A binder for this invasion associated locus B family protein from Roseivivax faces a mixed chemical problem: it must cover exposed hydrophobic side chains on β-strands while accommodating the arginines and amides among them. Every structure and binding outcome described here is a computational prediction, not a measurement.

Target sequence: MTMRLTHLALIAAMSAAPAFAQDATTGTTPEAEAPAGAAQDQGTEAPAGETAAPEAQTGDADEGVQNALDTGEAVNAQPDQDRTFIKSEEGEWQVECVRLPDGSEGPCQLFQLLEAAEGNPVAEARIFKVEGGGQVVAGANMIVPLETLLTQKLTIAVDNGQAKRYDFAFCTQIGCIARIGFTQEDVNQFRRGAVARVSIVPALAPDQQVVTEMSLSGFTAGFDALEPIQTQ

Starting minibinder, 75 residues: MKVRITVDDKYVKVYIEDKDGNIYRFVFRRELLPVPFFFSLYDGDNYIALLLKPEGEDKYVLEIFYNGERYVYRN

Computed backbone of the complex, before any changes:
């Protein structure tokens, strides 16, 4: 019901004073202050429930027990299961789709987590298919850490091919985003390729590069499974 | 929810106000919008995805997918 797009709005409104955002972070919800302690000591797994004589505590369970127990659906609450789903996994790619209110498939994109040499996650690649976009047949969001030197751009090179550089478009709390349009030739390179190297420059080490490998294993099958986003 | 999409010669501007009065603004260069803007974000509690695309000269459609709900707005 309520829409919260604070990350995008904060970027657009730039002048926001970070100090009040930090205050909101530290003490915004006193209700969340009840750190787990109350729930854990009840030992919900107590198979010896017969020994607990709740009769003395509950008196009349009719009126207050439901509010007092507050054991709701903490186990059943899965934050992202009702919002998106994985339609398929193709090689190193997942086809992730929005779940519509009726349970059917909404817009889809390819997803891959990009790791640096020691397996540390560094970036995300998200690629969607486009029809009606002129020479652009796919769009992408490449999401990198906030500590990225943006003026050095994002670089992509497929196998031993020529590197291409892309500007960053905006940042949110999850990272800085390069918004990319791929031509049919670009997609064909991904279909034929084995790996694309995605490179950024750290802001705190500007003489270094962080190189991640975007596997192209499964790209063709994953991309062909995408329903295109129509732009007309 | 209150949503407004305005278009001038260079930009598409999106204004969103939720039921709690929070205001969100996005500004897009029109020259880049033949490619749809499809961006999703999960902040630990909420999932939101925005899909903005052209639907004609000076006409745009914005789909908002918020925690399993779908909203559609046009200028």
């Amino acid at each position: 019901m309520t829409m919260r797009l604070t990350h995008l709005a904060l970027i657009a409104a730039m002048s926001a004073a970070p100090a009040f955002a930090q205050d909101a972070t530290t003490g915004t919800t006193p209700e969340a202050e009840a750190p787990a302690g109350a729930a854990q000591d009840q030992g919900t797994e107590a198979p010896a429930g017969e020994t607990a004589a709740p009769e003395a505590q509950t008196g009349d369970a009719d009126e207050g027990v439901q509010n007092a127990l507050d054991t709701g659906e903490a186990v059943n609450a899965q934050p992202d299961q009702d919002r998106t789903f994985i339609k398929s996994e193709e090689g190193e790619w997942q086809v992730e789709c929005v779940r519509l209110p009726d349970g059917s498939e909404g817009p889809c994109q390819l997803f891959q987590l990009l790791e640096a040499a020691e397996g540390n996650p560094v970036a995300e690649a998200r690629i969607f298919k486009v029809e009606g976009g002129g020479q652009v047949v796919a769009g992408a969001n490449m999401i990198v850490p906030l500590e990225t030197l943006l003026t050095q751009k994002l670089t992509i090179a497929v196998d031993n091919g020529q590197a291409k550089r892309y500007d960053f478009a905006f940042c949110t709390q999850i990272g800085c985003i390069a918004r990319i349009g791929f031509t049919q030739e670009d997609v064909n390179q991904f279909r034929r390729g084995a790996v694309a190297r995605v490179s950024i420059v750290p802001a705190l080490a500007p003489d270094q590069q962080v190189v991640t490998e975007m596997s192209l294993s499964g790209f063709t099958a994953g991309f062909d499974a995408l329903e295109p986003i129509q732009t007309q | 929810m209150k949503v407004r999409i305005t278009v001038d010669d260079k930009y598409v501007k999106v204004y969103i106000e939720d039921k709690d009065g929070n205001i969100y603004r996005f500004v897009f260069r029109r020259e880049l919008l033949p490619v749809p803007f499809f961006f999703s974000l999960y902040d630990g509690d909420n999932y939101i995805a925005l899909l903005l695309k052209p639907e004609g000269e000076d006409k745009y459609v914005l789909e908002i997918f918020y925690n399993g709900e779908r909203y559609v707005y046009r200028n």

The binder meets the target mainly through strands 4 to 7 and their adjoining loops. Each mutant is compared with the baseline, the best design so far, which is initially the starting sequence. All mutations are in the binder.

What does Y47N do on strand 5, where the tyrosine rests against target R83, T84 and V98?

Result: Predicted affinity is far lower, and the baseline stands. Asparagine reaches only target R83, the pose shifts, and binder P34 loses its backbone hydrogen bond to target T231. A short amide probably cannot cover the surface that the ring does.

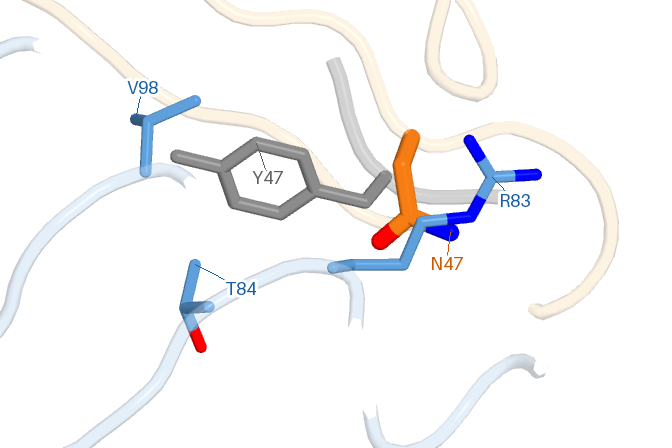
Y47N beside target R83, T84 and V98, with the old side chain gray, the new one orange and target residues blue. The close-ups each come from a single predicted structure, whose polar contacts are dashed; the description keeps to bonds found in a majority of the models.

How does Y47F fare, removing just the hydroxyl from the ring that meets target R83, T84 and V98?

Result: The mutation is predicted to be neutral, so Y47 stays. Phenylalanine retains these contacts. Together with Y47N, this suggests that the ring matters more than its hydroxyl.

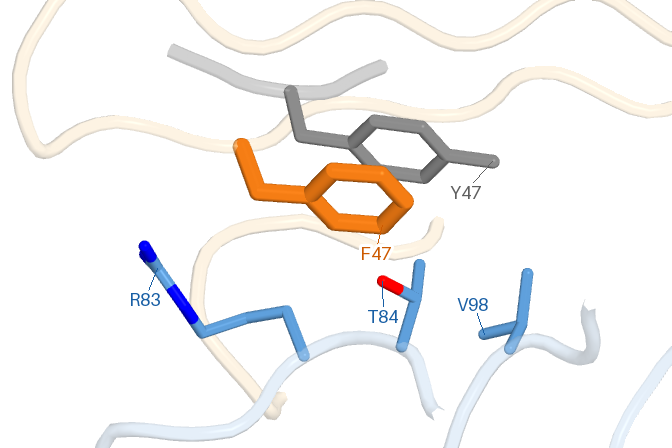
Y47F with target R83, T84 and V98.

What happens with A49Q and F65R? Binder A49, on strand 5, grazes target V98, while binder F65, on strand 6, lies against target V98, L100 and P107.

Result: The pair brings a large predicted loss and is dropped. The mutant cannot be placed reliably, so its contacts are unknown. Polar and charged groups may be costly to bury on this hydrophobic patch, though neither mutation can be blamed alone.

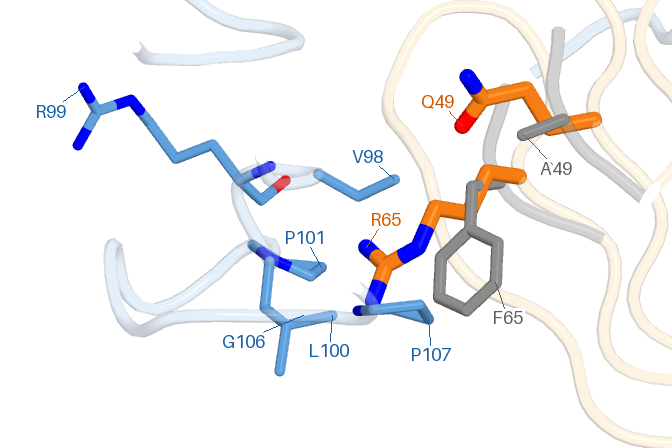
F65R and A49Q laid onto the earlier pose, near target V98, L100 and P107.

What about F38L with P54K? On strand 4, binder F38 contacts target P107, Q109, F128 and I229 and makes a backbone hydrogen bond to target N141. Binder P54, on strand 5, leans on target T231.

Result: This mutant comes out far behind in the prediction and is set aside. L38 keeps those partners, but K54 only brushes target T231 and Q232. Binder F28 gains contact with target R179, while the loop at binder P34 and V35 loses contacts with target T231, V136 and R179. A smaller side chain at 38, a loosened loop, or both may be responsible.

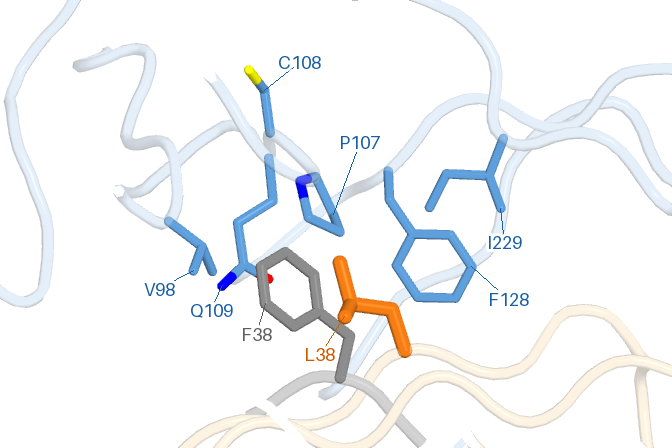
F38L among target P107, Q109, F128 and I229.

Does D20K matter, reversing the charge of a loop residue with no steady target contact?

Result: It is predicted to be beneficial and enters the baseline. The pose shifts, but lysine finds no lasting partner either, so the contacts do not explain the gain.

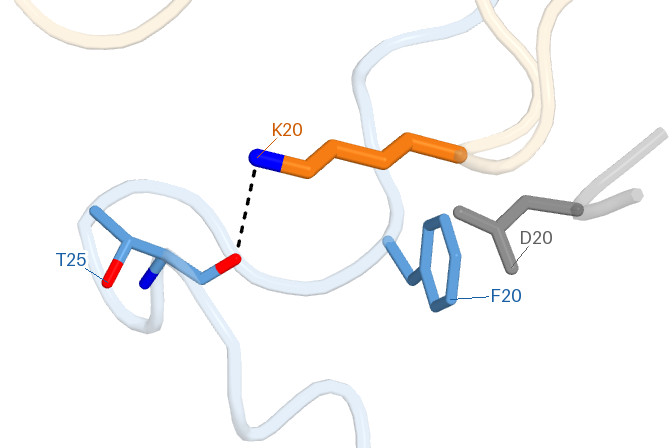
D20K with target F20 and T25, the old binder laid onto the new pose.

What follows from P34K and F65Y? Binder loop residue P34 now touches target G133 and has its backbone bond to target T231; binder F65 covers target V98, L100 and P107.

Result: Predicted affinity is lower, and neither mutation is kept. The binder adopts a different pose, where Y65 covers the same patch but K34 only skims target G133 and T231. Losing proline's rigidity or adding a hydroxyl near nonpolar groups could each contribute.

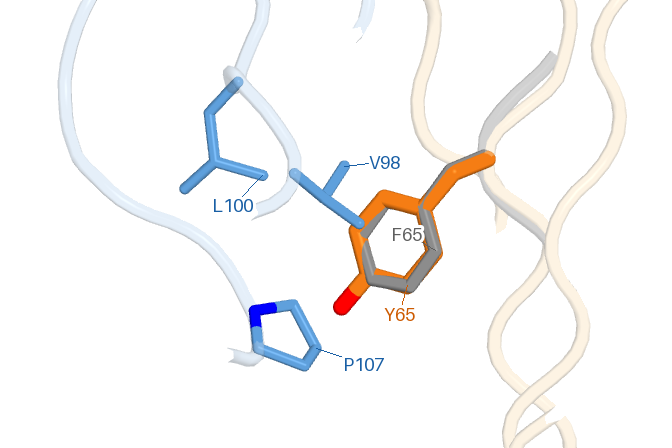
F65Y with target V98, L100 and P107, the old binder laid onto the new pose.

How does F38L behave alongside N67D? Binder F38 now sits among target V98, P107, Q109, F128 and I229, and binder loop residue N67 hydrogen-bonds to target R83.

Result: The pair is predicted to be strongly deleterious and is rejected. D67 forms a salt bridge with target R83, yet L38 misses target V98 and binder R70 leaves target P101. Both mutants containing F38L fall far behind, hinting that leucine underfills this site, although neither isolates it.

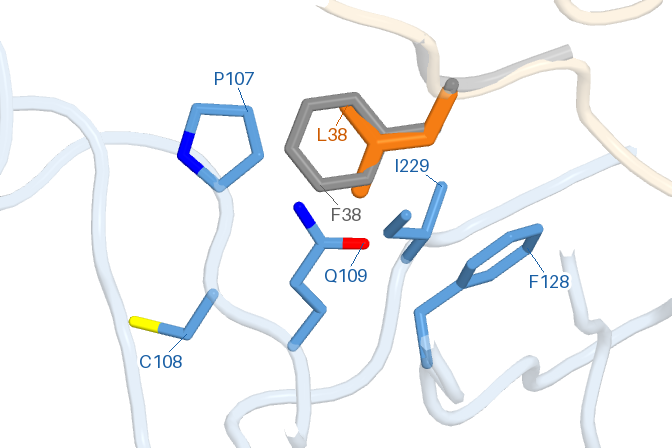
F38L with target P107, Q109, F128 and I229, the old binder laid onto the new pose.

What is the effect of D43Y with F65L? Binder loop residue D43 lightly touches target Q173, and binder F65 spans target V98, L100 and P107.

Result: A large predicted loss leaves the baseline unchanged. Y43 has no steady partner, and L65 trades the patch for target P101. Binder Y42 gains a hydrogen bond to target T84, while binder F26 leaves target F170. Lost aromatic coverage at 65 is a plausible cause, but D43Y may share the blame.

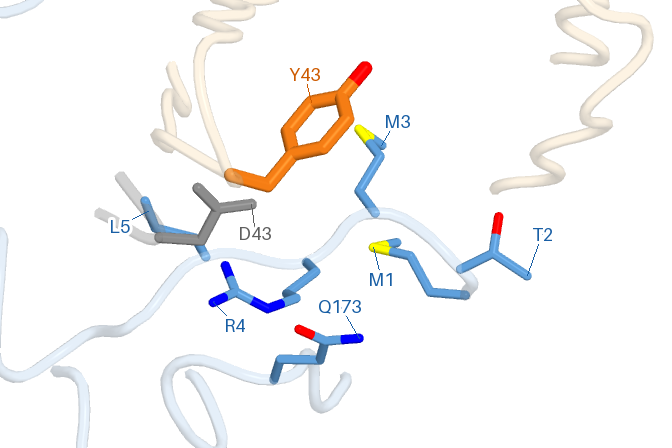
D43Y with target Q173 and the segment from M1 to L5.

What does K19P do at a loop position lacking any steady target contact?

Result: The prediction is essentially level, and K19 stays. Proline makes no lasting contact either, which suggests that this position contributes little to the interface.

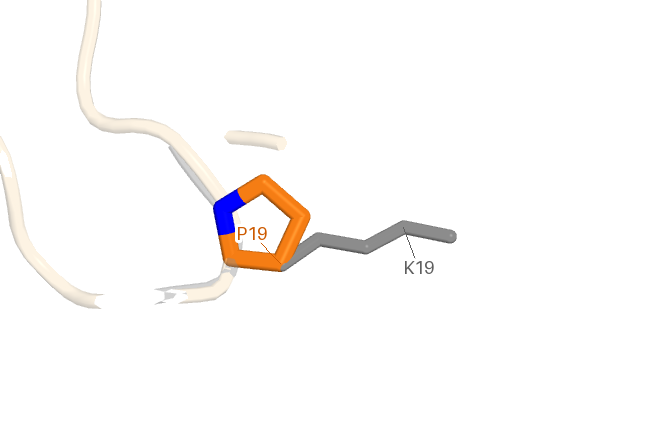
K19P, the old binder laid onto the new pose, with no target residue close enough to draw.

How do F37V and L41M fare on strand 4? Binder F37 lies on target F170 and R179, and binder L41 on target I174.

Result: The mutant comes out ahead in the prediction, and both mutations join D20K in the baseline. V37 only grazes target R179, while M41 reaches target T172 as well as I174. In the shifted pose, binder F28 meets target F170, binder F38 adds target C108, and binder L32 makes a backbone hydrogen bond to target R179, though binder P36 leaves target F128. Methionine's reach and the room freed by valine may both help; their effects cannot be separated.

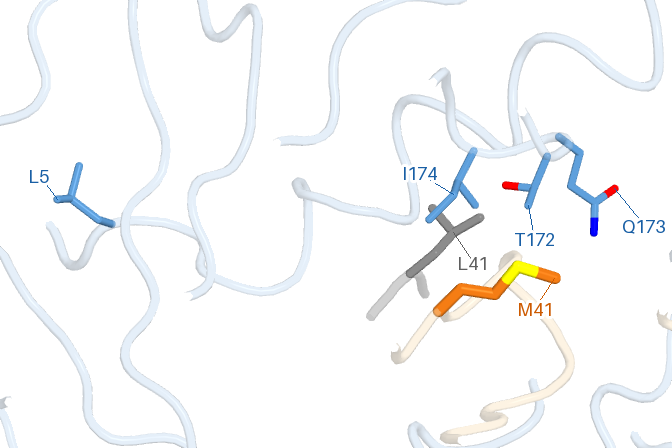
L41M beside target T172, Q173 and I174.

What comes of P34E and S40F? Binder P34 now just brushes target T231, and binder S40, on strand 4, hydrogen-bonds to target Q109.

Result: Predicted affinity is much lower, so the baseline holds. E34 contacts target V136, and F40 presses on target E96, V98 and Q109 without serine's hydrogen bond. Binder F38, F39 and N67 lose contacts with target V98, T172 and R83 respectively, suggesting that one or both mutations unsettle the interface.

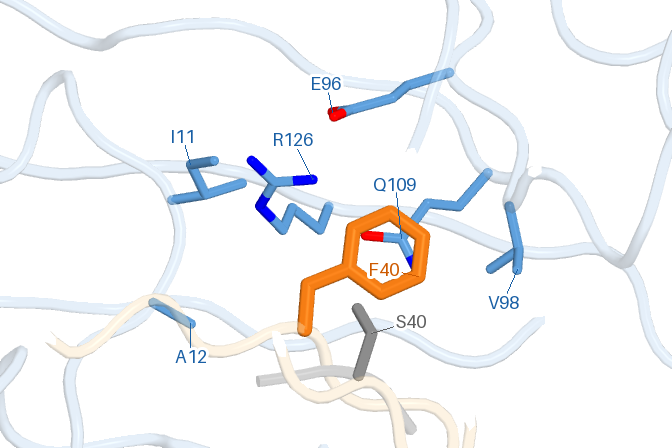
S40F near target E96, V98, Q109 and R126.

What if S40F is paired with N46D? The serine bonds to target Q109, while binder loop residue N46 has only glancing contact with target R83.

Result: The pair is predicted to be deleterious and is not adopted. F40 again meets target E96, V98 and Q109, and D46 remains at the fringe of target R83. The ring may suit these largely polar surroundings poorly.

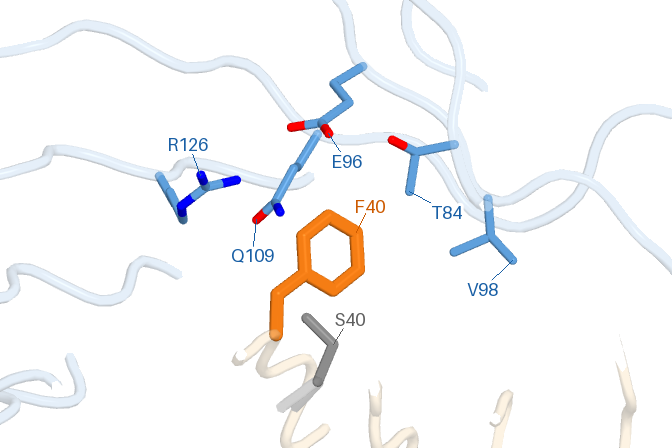
S40F with target T84, E96, V98, Q109 and R126.

What does F39Q do to the strand 4 position that covers target F170, T172 and I177?

Result: The predicted loss is large, and F39 is retained. No dependable pose emerges, so new contacts cannot be described. Glutamine's polar amide is probably a poor substitute for a ring on this mostly hydrophobic surface.

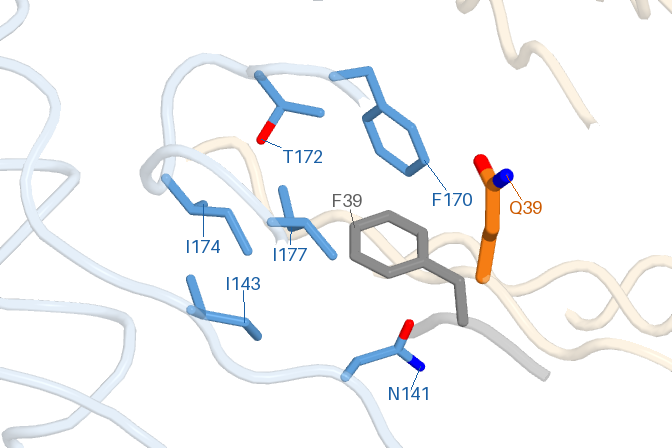
F39Q laid onto the earlier pose, near target F170, T172 and I177.

How does S40F fare alone, replacing the serine that hydrogen-bonds to target Q109?

Result: It comes out far behind in the prediction, and S40 stays. F40 touches target T84, E96, V98, Q109 and R126, and other contacts appear elsewhere, but serine's hydrogen bond is gone, as is the one from binder N67 to target R83. Extra contact apparently cannot repay lost bonds and crowded polar groups. The contacts do not clearly explain the milder loss with N46D.

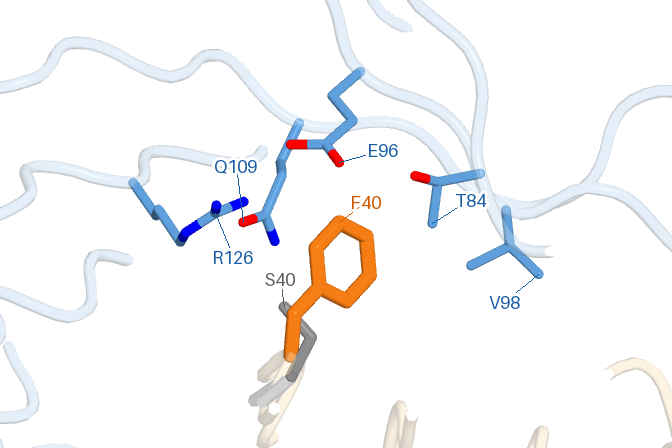
S40F with target T84, E96, V98, Q109 and R126, the old binder laid onto the new pose.

Does E69M make a difference on strand 7, where the glutamate skims target P101?

Result: Predicted affinity is about the same, and E69 remains. Methionine also only skims target P101, so this position seems too peripheral to profit from a hydrophobic side chain.

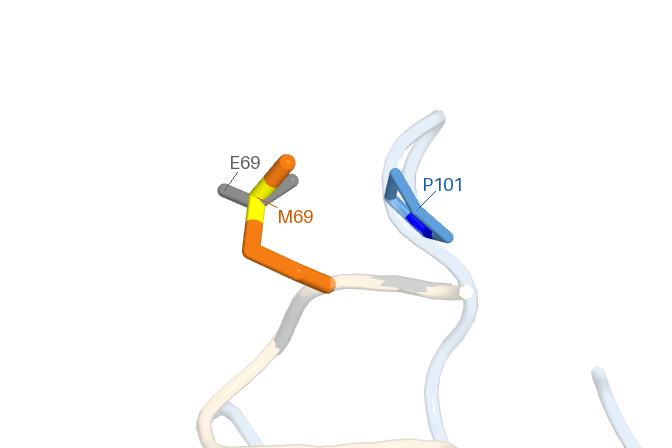
E69M beside target P101.

The best design overall carries D20K, F37V and L41M. It shows a large predicted gain over the start, and its interface is modelled with confidence.

Final sequence: MKVRITVDDKYVKVYIEDKKGNIYRFVFRRELLPVPVFFSMYDGDNYIALLLKPEGEDKYVLEIFYNGERYVYRN

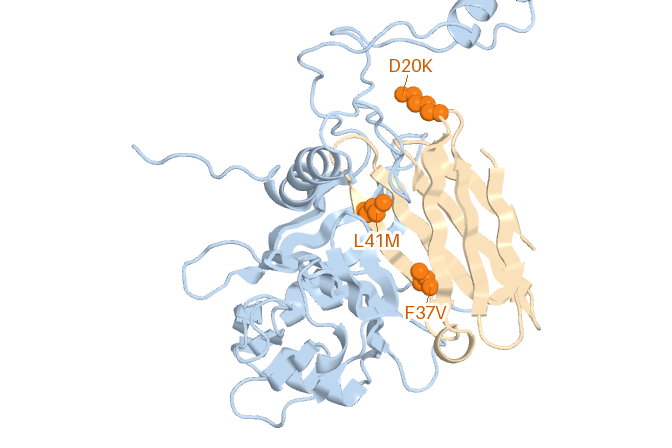
The final complex, with the target pale blue, the binder pale orange, and the side chains changed by D20K, F37V and L41M as orange spheres.

Against this target, the predictions favor aromatic binder side chains on the hydrophobic patches. The clearest cases are F39, over target F170, T172 and I177, and tyrosine or phenylalanine at 47, beside target R83 and T84. Paired mutations also point to F38, near target P107, F128 and I229, and F65, on target V98, L100 and P107. Bulk is not favored everywhere: valine at 37 with methionine at 41 is preferred to the original pair. Lysine at 20 is favored for no evident structural reason.

Around this core, the preferred model keeps a small polar serine at 40 bonded to target Q109, binder N67 bonded to target R83, and backbone hydrogen bonds from binder L32, V35 and P36 to target R179. The predictions argue against exchanging the core rings for polar or smaller side chains, and against a bulky ring at 40, even when it touches more of the target.